Client: Which surface of the target, an MmcQ/YjbR family DNA-binding protein from Eubacteriales, does this 64-residue minibinder cover?

Target sequence: MIRGSEDTAERYKQDIFKYAKQKYGAEPDYPWVKSPESAVLRHKDNAKWFALLMTVAKTSLGLNNSEIVNIINLKCDPVLIGSLIKEKGYFPAYHMNKEHWITVLLDGSVSIDELYNLIDLSYDLSK

Starting binder sequence: MPPPGSPAAVERRVREGERRLIEAVERLRRRGERVTALEIFLLAEKIDPEQAAEIFAQVVSRYF

Computed backbone of the complex, before any changes:
């Protein structure tokens, strides 16, 4: 049910924030007053974004479902995007440039270890 | 021998990377491991970080 999916998203978000802080010294910031749960992770030295965590209706991802889900947007090589969007849990970027960003569900369909790898790739691409 | 960074030198690096990537992926598959697109990309990054996207692009269609 939806409750289990939201519990998973909260664990993933906390794990992602811990990972980013421990590895990159990055703390989330919340630049939108009207969307207070949308969190940005930035490089400390130049403030460039390497992750955006937010909620979105599944219809915005092209699905026939109005359920609100948690996502992370990550910078990603276009060739990898083309392969990943064929896999469960990956979508063309919401909100961000679709050529260089990818949207990943935080519902457990993509493992936390995969997410750490994708975060590292995004961090390296965004410097 | 082409100068470093020239188109011909880059093409040679990519061809070498392709061969190494295919070998690495086949090694995993012989062990019975399922290989995802992300894993192939991470292997390409290890082989040649500078050319990883191009190496990945040349290899990935072999498996997906």
């Amino acid at each position: 049910m939806i409750r289990g999916s939201e519990d998973t998203a909260e664990r993933y978000k906390q794990d992602i924030f811990k990972y980013a802080k421990q590895k990159y010294g990055a703390e989330p910031d919340y630049p939108w007053v009207k969307s207070p749960e949308s969190a940005v992770l930035r490089h400390k030295d130049n403030a460039k974004w390497f992750a955006l965590l937010m909620t979105v209706a599944k219809t915005s991802l092209g699905l026939n479902n109005s359920e609100i889900v948690n996502i992370i947007n990550l910078k990603c090589d276009p060739v990898l995007i083309g392969s990943l969007i064929k896999e469960k849990g990956y979508f063309p970027a919401y909100h961000m440039n679709k050529e260089h960003w990818i949207t990943v569900l935080l519902d457990g369909s993509v493992s936390i270890d995969e997410l750490y790898n994708l975060i590292d790739l995004s961090y390296d691409l965004s410097k | 021998m082409p100068p470093p960074g020239s188109p011909a030198a880059v093409e040679r690096r990519v061809r070498e990377g392709e061969r190494r990537l295919i070998e690495a992926v086949e090694r995993l598959r012989r062990r019975g491991e399922r290989v995802t697109a992300l894993e192939i990309f991470l292997l390409a990054e290890k082989i040649d970080p500078e050319q990883a996207a191009e190496i990945f692009a040349q290899v990935v269609s072999r498996y997906f």

Consultant: It covers a mostly helical patch of leucines and valine, bordered by acidic and other polar side chains. All structures and outcomes here are computed, not measured.

Client: What do the binder mutations Phe41Arg, Leu42Lys and Val60Met do?

Consultant: The design is predicted to bind worse than the start. In the binder's second helix, Phe41 rests against target Asp77, Leu80 and Leu121, and Leu42 against target Asn117 and Leu121; Val60, in the third helix, grazes target Ser83. No reliable pose remains, perhaps because charges suit those leucines poorly.

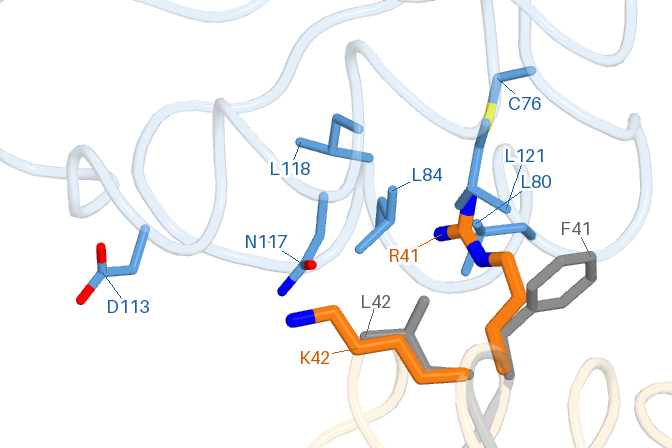
Phe41Arg and Leu42Lys overlaid on the parent pose, with old side chains gray, new ones orange and target residues, including Leu80 and Leu121, blue. Only one of the repeated predictions is pictured each time, with dashes for its possible hydrogen bonds; the text goes by what most predictions agree on, which may be fewer bonds.

Client: What about Phe41Leu with Phe64Arg?

Consultant: Predicted affinity is lower, and the binder's placement becomes uncertain. Leucine may underfill the space of the Phe41 ring, though the terminal loop also changes, where Phe64 only brushes target Glu87.

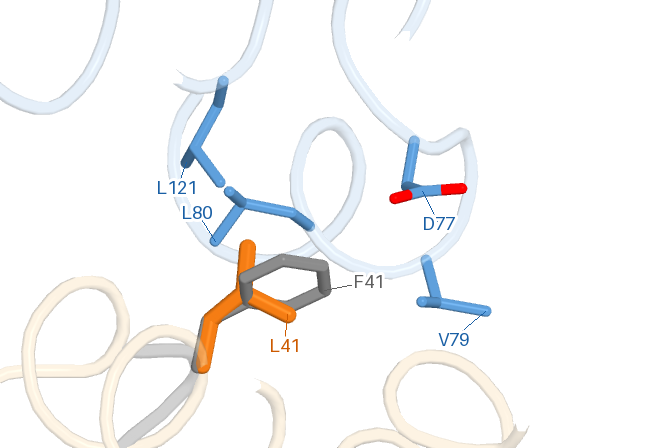
Phe41Leu overlaid on the parent pose, near target Asp77, Leu80 and Leu121.

Client: And Glu45Met with Ala53Trp?

Consultant: The calculation disfavors them. Methionine removes a like charge beside target Asp77, but tryptophan may be too bulky where Ala53 skims target Asp77 and Val79. Without a dependable pose, that remains a guess.

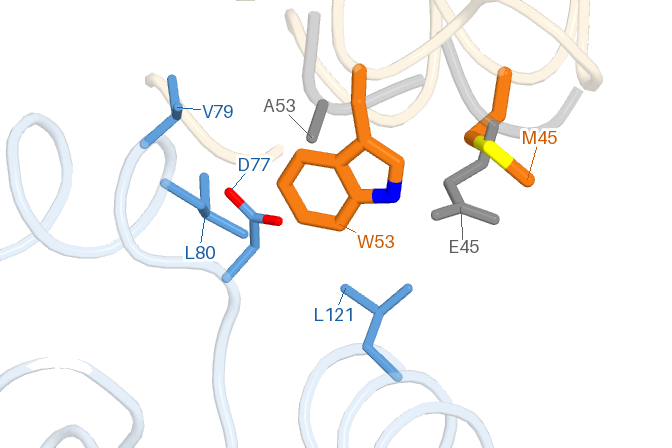
Ala53Trp and Glu45Met near target Asp77, Val79 and Leu121.

Client: How do Leu38Asp and Ala57Gln fare?

Consultant: They are computed to be unfavorable, with no settled pose. Leu38 lies against target Glu114 and Leu118, and Ala57 against target Val79. Aspartate plausibly trades nonpolar packing for repulsion from that glutamate.

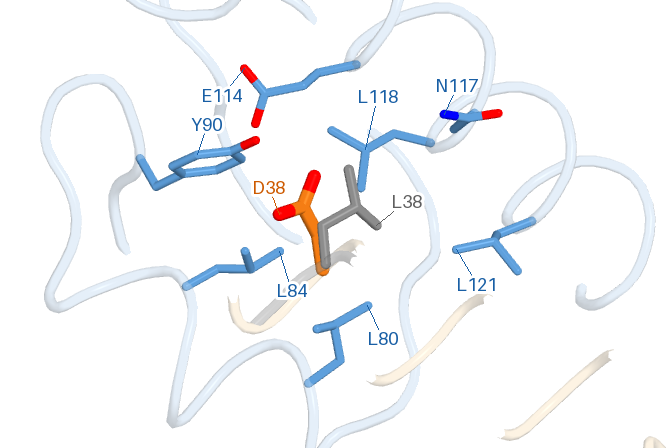
Leu38Asp overlaid on the parent pose, near target Glu114 and Leu118.

Client: What happens with Leu38Ile and Phe64Tyr?

Consultant: Predicted affinity drops, and the binder cannot be placed reliably. Isoleucine branches nearer the backbone and may fit target Leu118 less well, but its effect cannot be separated from the added hydroxyl at binder position 64.

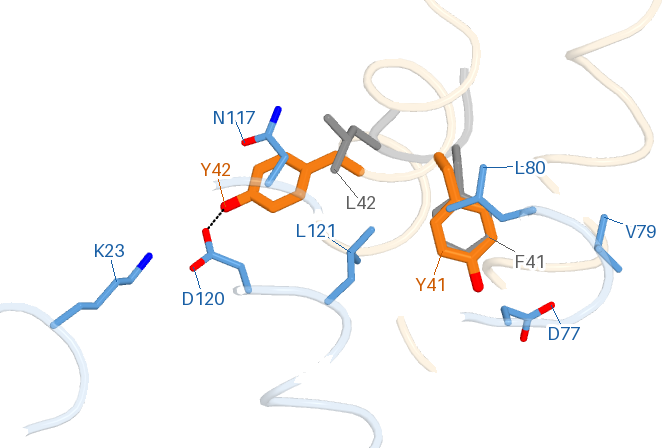
Leu38Ile near target Glu114 and Leu118.

Client: And Phe41Tyr with Leu42Tyr?

Consultant: This design is predicted to bind worse, and its contacts are uncertain. Both original side chains press on target Leu121, so enlarging them together may crowd it. Neither mutation can be blamed alone.

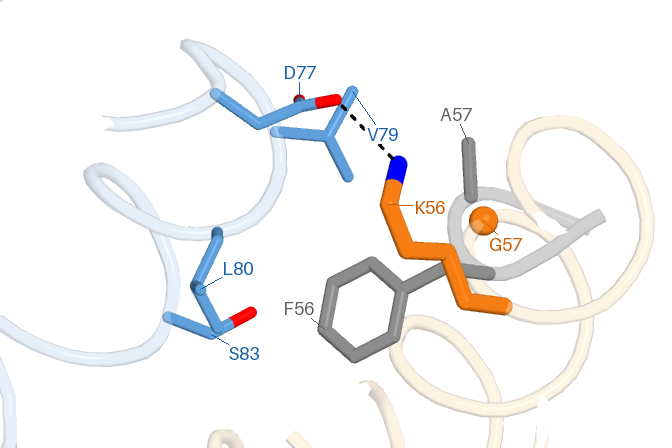
Phe41Tyr and Leu42Tyr near target Asp77, Asn117 and Leu121.

Client: What of Phe56Lys and Ala57Gly?

Consultant: The pair is disfavored by the calculation, leaving no clear pose. Phe56 covers target Val79, Leu80 and Ser83. Lysine probably replaces that ring poorly, while glycine removes a packing methyl group and may loosen the third helix.

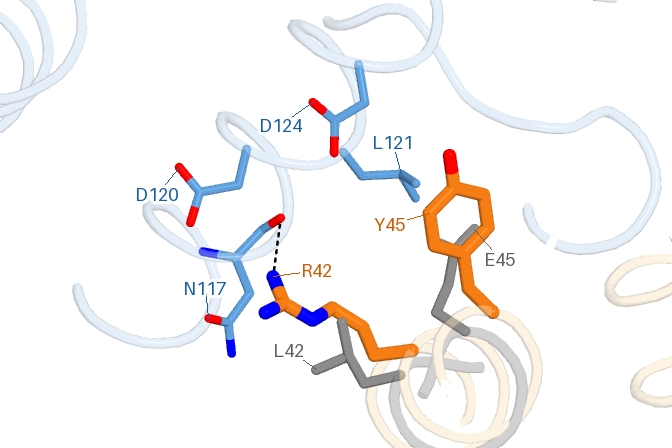
Phe56Lys and Ala57Gly near target Val79, Leu80 and Ser83.

Client: How about Leu42Arg, Glu45Tyr and Ala53Glu?

Consultant: Predicted affinity is lower. The new contacts are unresolved, but arginine may spoil the packing of Leu42 against target Leu121, and Glu53 may repel target Asp77. The tyrosine's contribution is unclear.

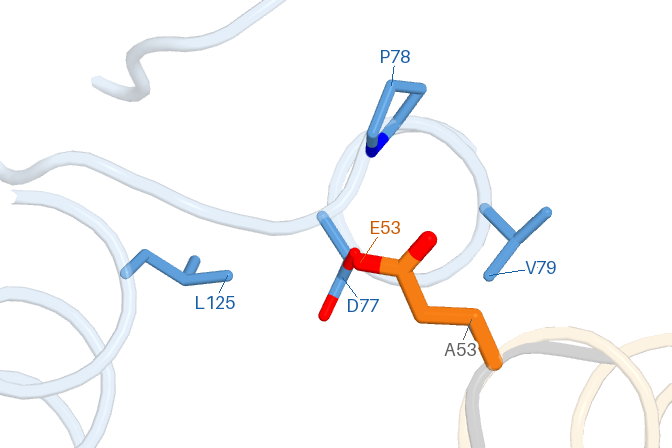
Leu42Arg and Glu45Tyr near target Asn117, Leu121 and Asp124.

Client: And Leu42Glu with Ala53Glu?

Consultant: That is computed to be unfavorable, without a trustworthy pose. Nonpolar residues become carboxylates facing an already acidic surface, so repulsion is a reasonable suspect.

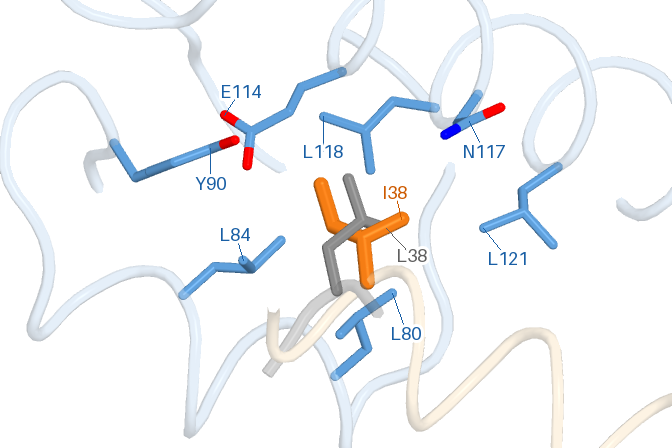
Ala53Glu overlaid on the parent pose, near target Asp77 and Val79.

Client: What if Ala53Glu comes with Ser61Glu?

Consultant: The design is predicted to bind worse, and its placement is doubtful. Ser61 has no consistent target contact, so suspicion falls on Glu53 near target Asp77, though that mutation never appears alone. The start remains the parent sequence.

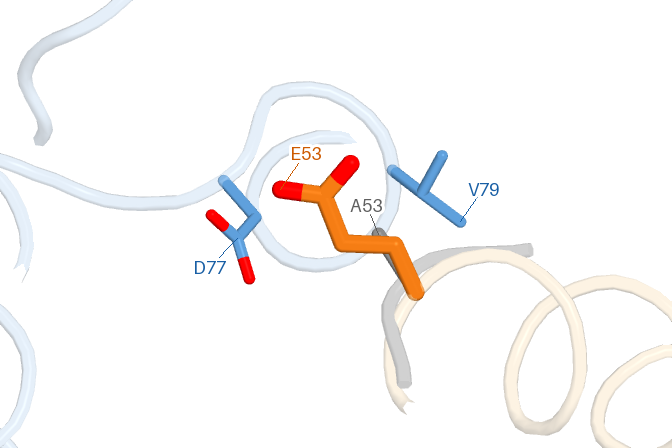
Ala53Glu near target Asp77 and Val79.

Client: What about Phe41Tyr with Phe64Gln?

Consultant: Predicted affinity is far higher, and both mutations enter the parent sequence. Tyr41 keeps the ring's packing and adds a hydrogen bond to target Asp77. Where Phe64 hardly makes contact, Gln64 hydrogen-bonds to target Glu87 and Ser83, including the serine's backbone. The binder's Ala37 backbone also bonds to target Glu87, while Glu45 eases off target Leu121. Since Phe41Tyr is disfavored alongside Leu42Tyr, its partner mutation evidently matters.

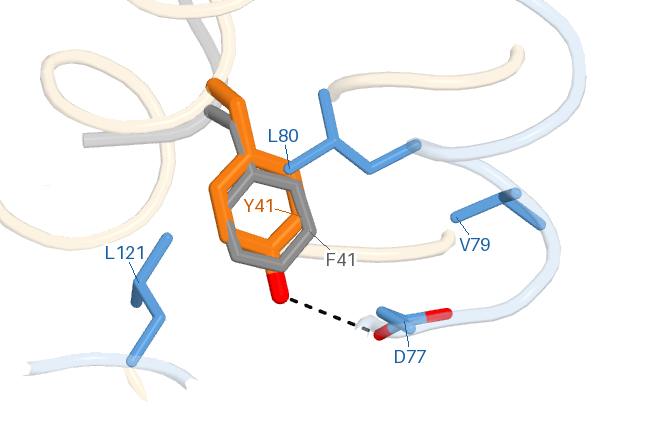
Phe41Tyr near target Asp77, Leu80 and Leu121.

Client: How do Leu42Thr and Val60Leu compare with that parent sequence?

Consultant: The calculation strongly disfavors them and yields no convincing pose. Threonine is shorter than leucine and less suited to helices, so packing against target Asn117 and Leu121 may suffer. Leu60 also adds bulk near target Ser83.

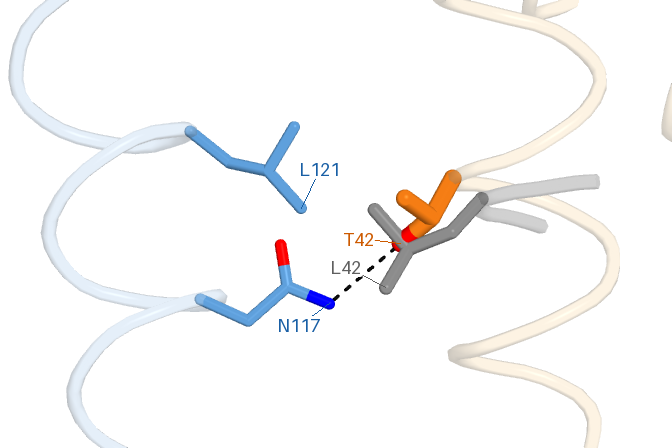
Leu42Thr near target Asn117 and Leu121.

Client: And Ala37Gly with Gln64Met?

Consultant: This design is predicted to bind far worse. Methionine loses the glutamine's hydrogen bonds and merely brushes target Ser83 and Glu87. Gly37 gives up both the packing against that serine and the backbone bond to that glutamate. Either change could be responsible.

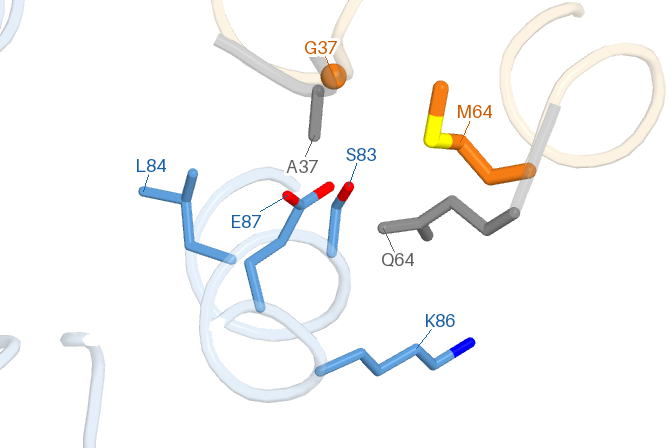
Gln64Met and Ala37Gly near target Ser83 and Glu87.

Client: What do Ala37Pro, Lys46Gly and Phe56Tyr do?

Consultant: Predicted affinity falls sharply, and the pose is uncertain. Proline lacks the backbone NH that probably bonds to target Glu87. Lys46 has no regular target contact, but glycine may weaken its helix, and Tyr56 may bury a hydroxyl against target Val79 or Leu80.

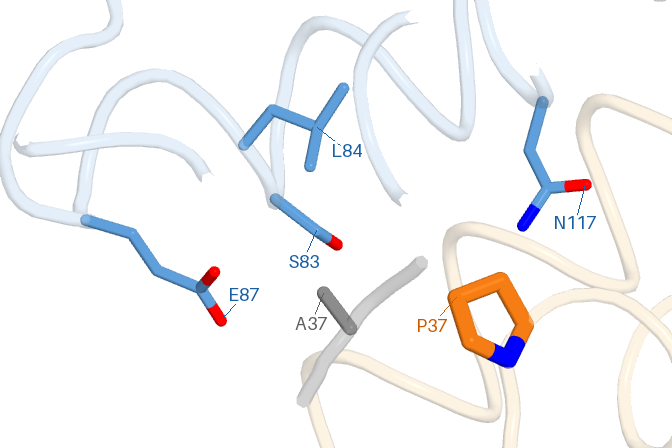
Ala37Pro overlaid on the parent pose, near target Ser83 and Glu87.

Client: How about Glu23Ala and Glu54Arg?

Consultant: They are computed to be favorable and join the parent sequence. These positions, in the first and third helices, make no steady target contact before or after, so contacts do not explain the gain. A less negative binder may suit this acidic patch.

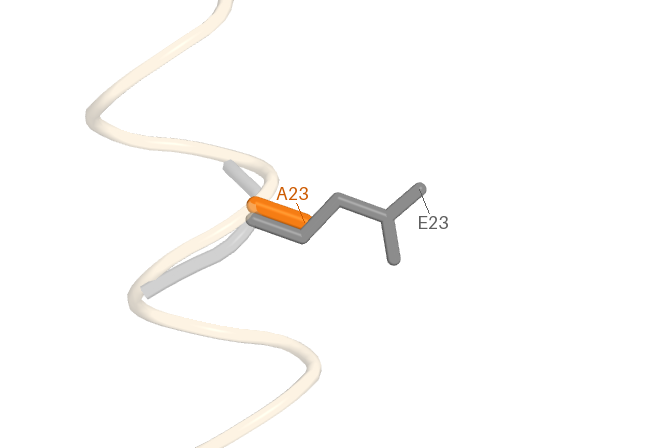
Glu23Ala, with no target residue close enough to draw.

Client: And Glu45Tyr, Ala53Ser and Ala57Ser?

Consultant: The design is predicted to bind better and becomes the parent sequence. Tyr45 lies against target Leu121, which Glu45 only grazes, and hydrogen-bonds to target Asp124. Ser53 turns a faint contact with target Asp77 into a hydrogen bond, while Ser57, like the alanine, just skims target Val79. Together these seem to outweigh Gln64 losing its packing and backbone bond with target Ser83. The earlier loss with Glu45Tyr may therefore reflect its charged companions.

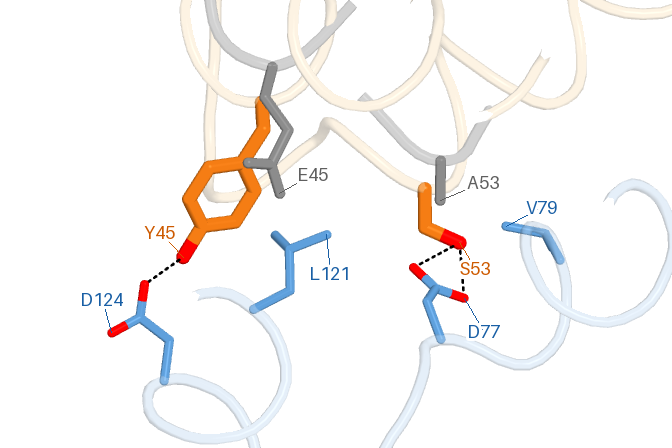
Glu45Tyr and Ala53Ser near target Asp77, Leu121 and Asp124.

Client: What happens with Leu42Asp and Tyr45Arg?

Consultant: Predicted affinity is lower. Arg45 still meets target Leu121 and forms a salt bridge with target Asp124, and binder Leu38, Ser57 and Gln64 gain contacts. However, Asp42 leaves target Leu121 and scarcely reaches target Asn117, which is the likelier cost.

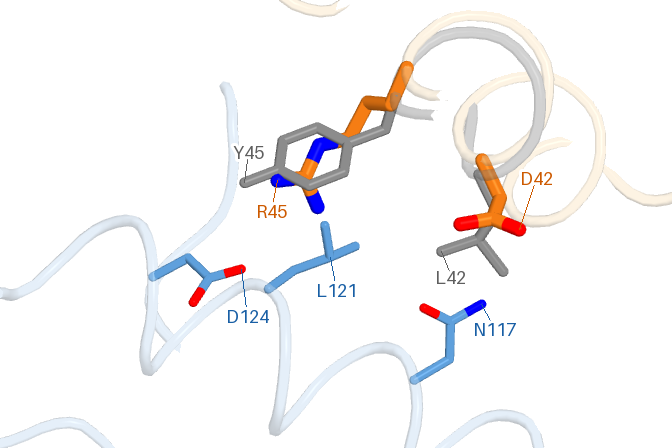
Tyr45Arg and Leu42Asp near target Asn117, Leu121 and Asp124.

Client: What about Ser53Tyr with Phe56Leu?

Consultant: They are strongly disfavored by the calculation. Tyr53 leans on target Asp77 and Val79 but loses the serine's hydrogen bond, and Leu56 retains only target Leu80. Binder Tyr41 also parts from target Asp77, and Leu42 from target Leu121. New hydrogen bonds from binder Thr36 and Ala37 to target Glu114 and Glu87, respectively, suggest that the binder shifts.

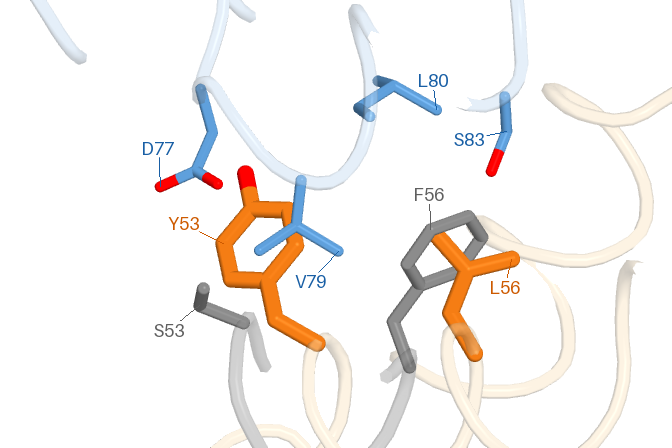
Phe56Leu and Ser53Tyr near target Asp77, Val79 and Leu80.

Client: Which design ranks highest overall?

Consultant: The one carrying Glu23Ala, Phe41Tyr, Glu45Tyr, Ala53Ser, Glu54Arg, Ala57Ser and Phe64Gln, which is predicted to bind far better than the start.

Its sequence: MPPPGSPAAVERRVREGERRLIAAVERLRRRGERVTALEIYLLAYKIDPEQASRIFSQVVSRYQ

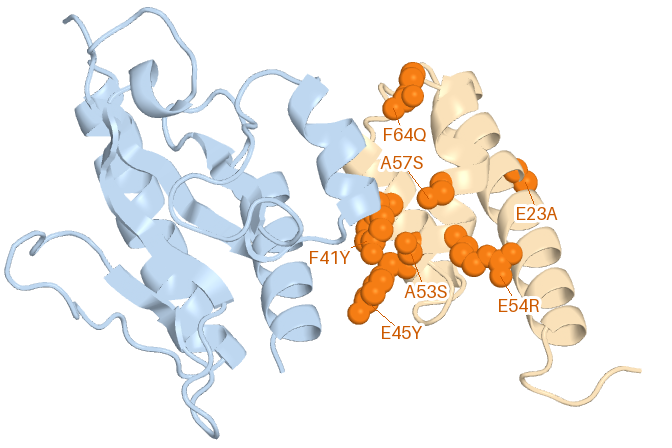
The final complex, with the target pale blue, the binder pale orange and side chains that differ from the start as orange spheres.

Client: So what does this target want from a binder?

Consultant: The predictions favor a nonpolar center, with binder Leu38 against target Leu118, Leu42 against target Leu121, and Phe56 over target Val79 and Leu80. Around it they favor neutral hydrogen bonders: tyrosines at binder positions 41 and 45 that pack while reaching target Asp77 and Asp124, a small serine at 53 for target Asp77, and glutamine at 64 for target Ser83.

They disfavor designs with charges at binder positions 38, 41, 42 or 56, smaller side chains at 41, 42 or 56, bulk or acid at 53, and glycine or proline at 37. Because the mutations come in groups, each single-position preference is an inference.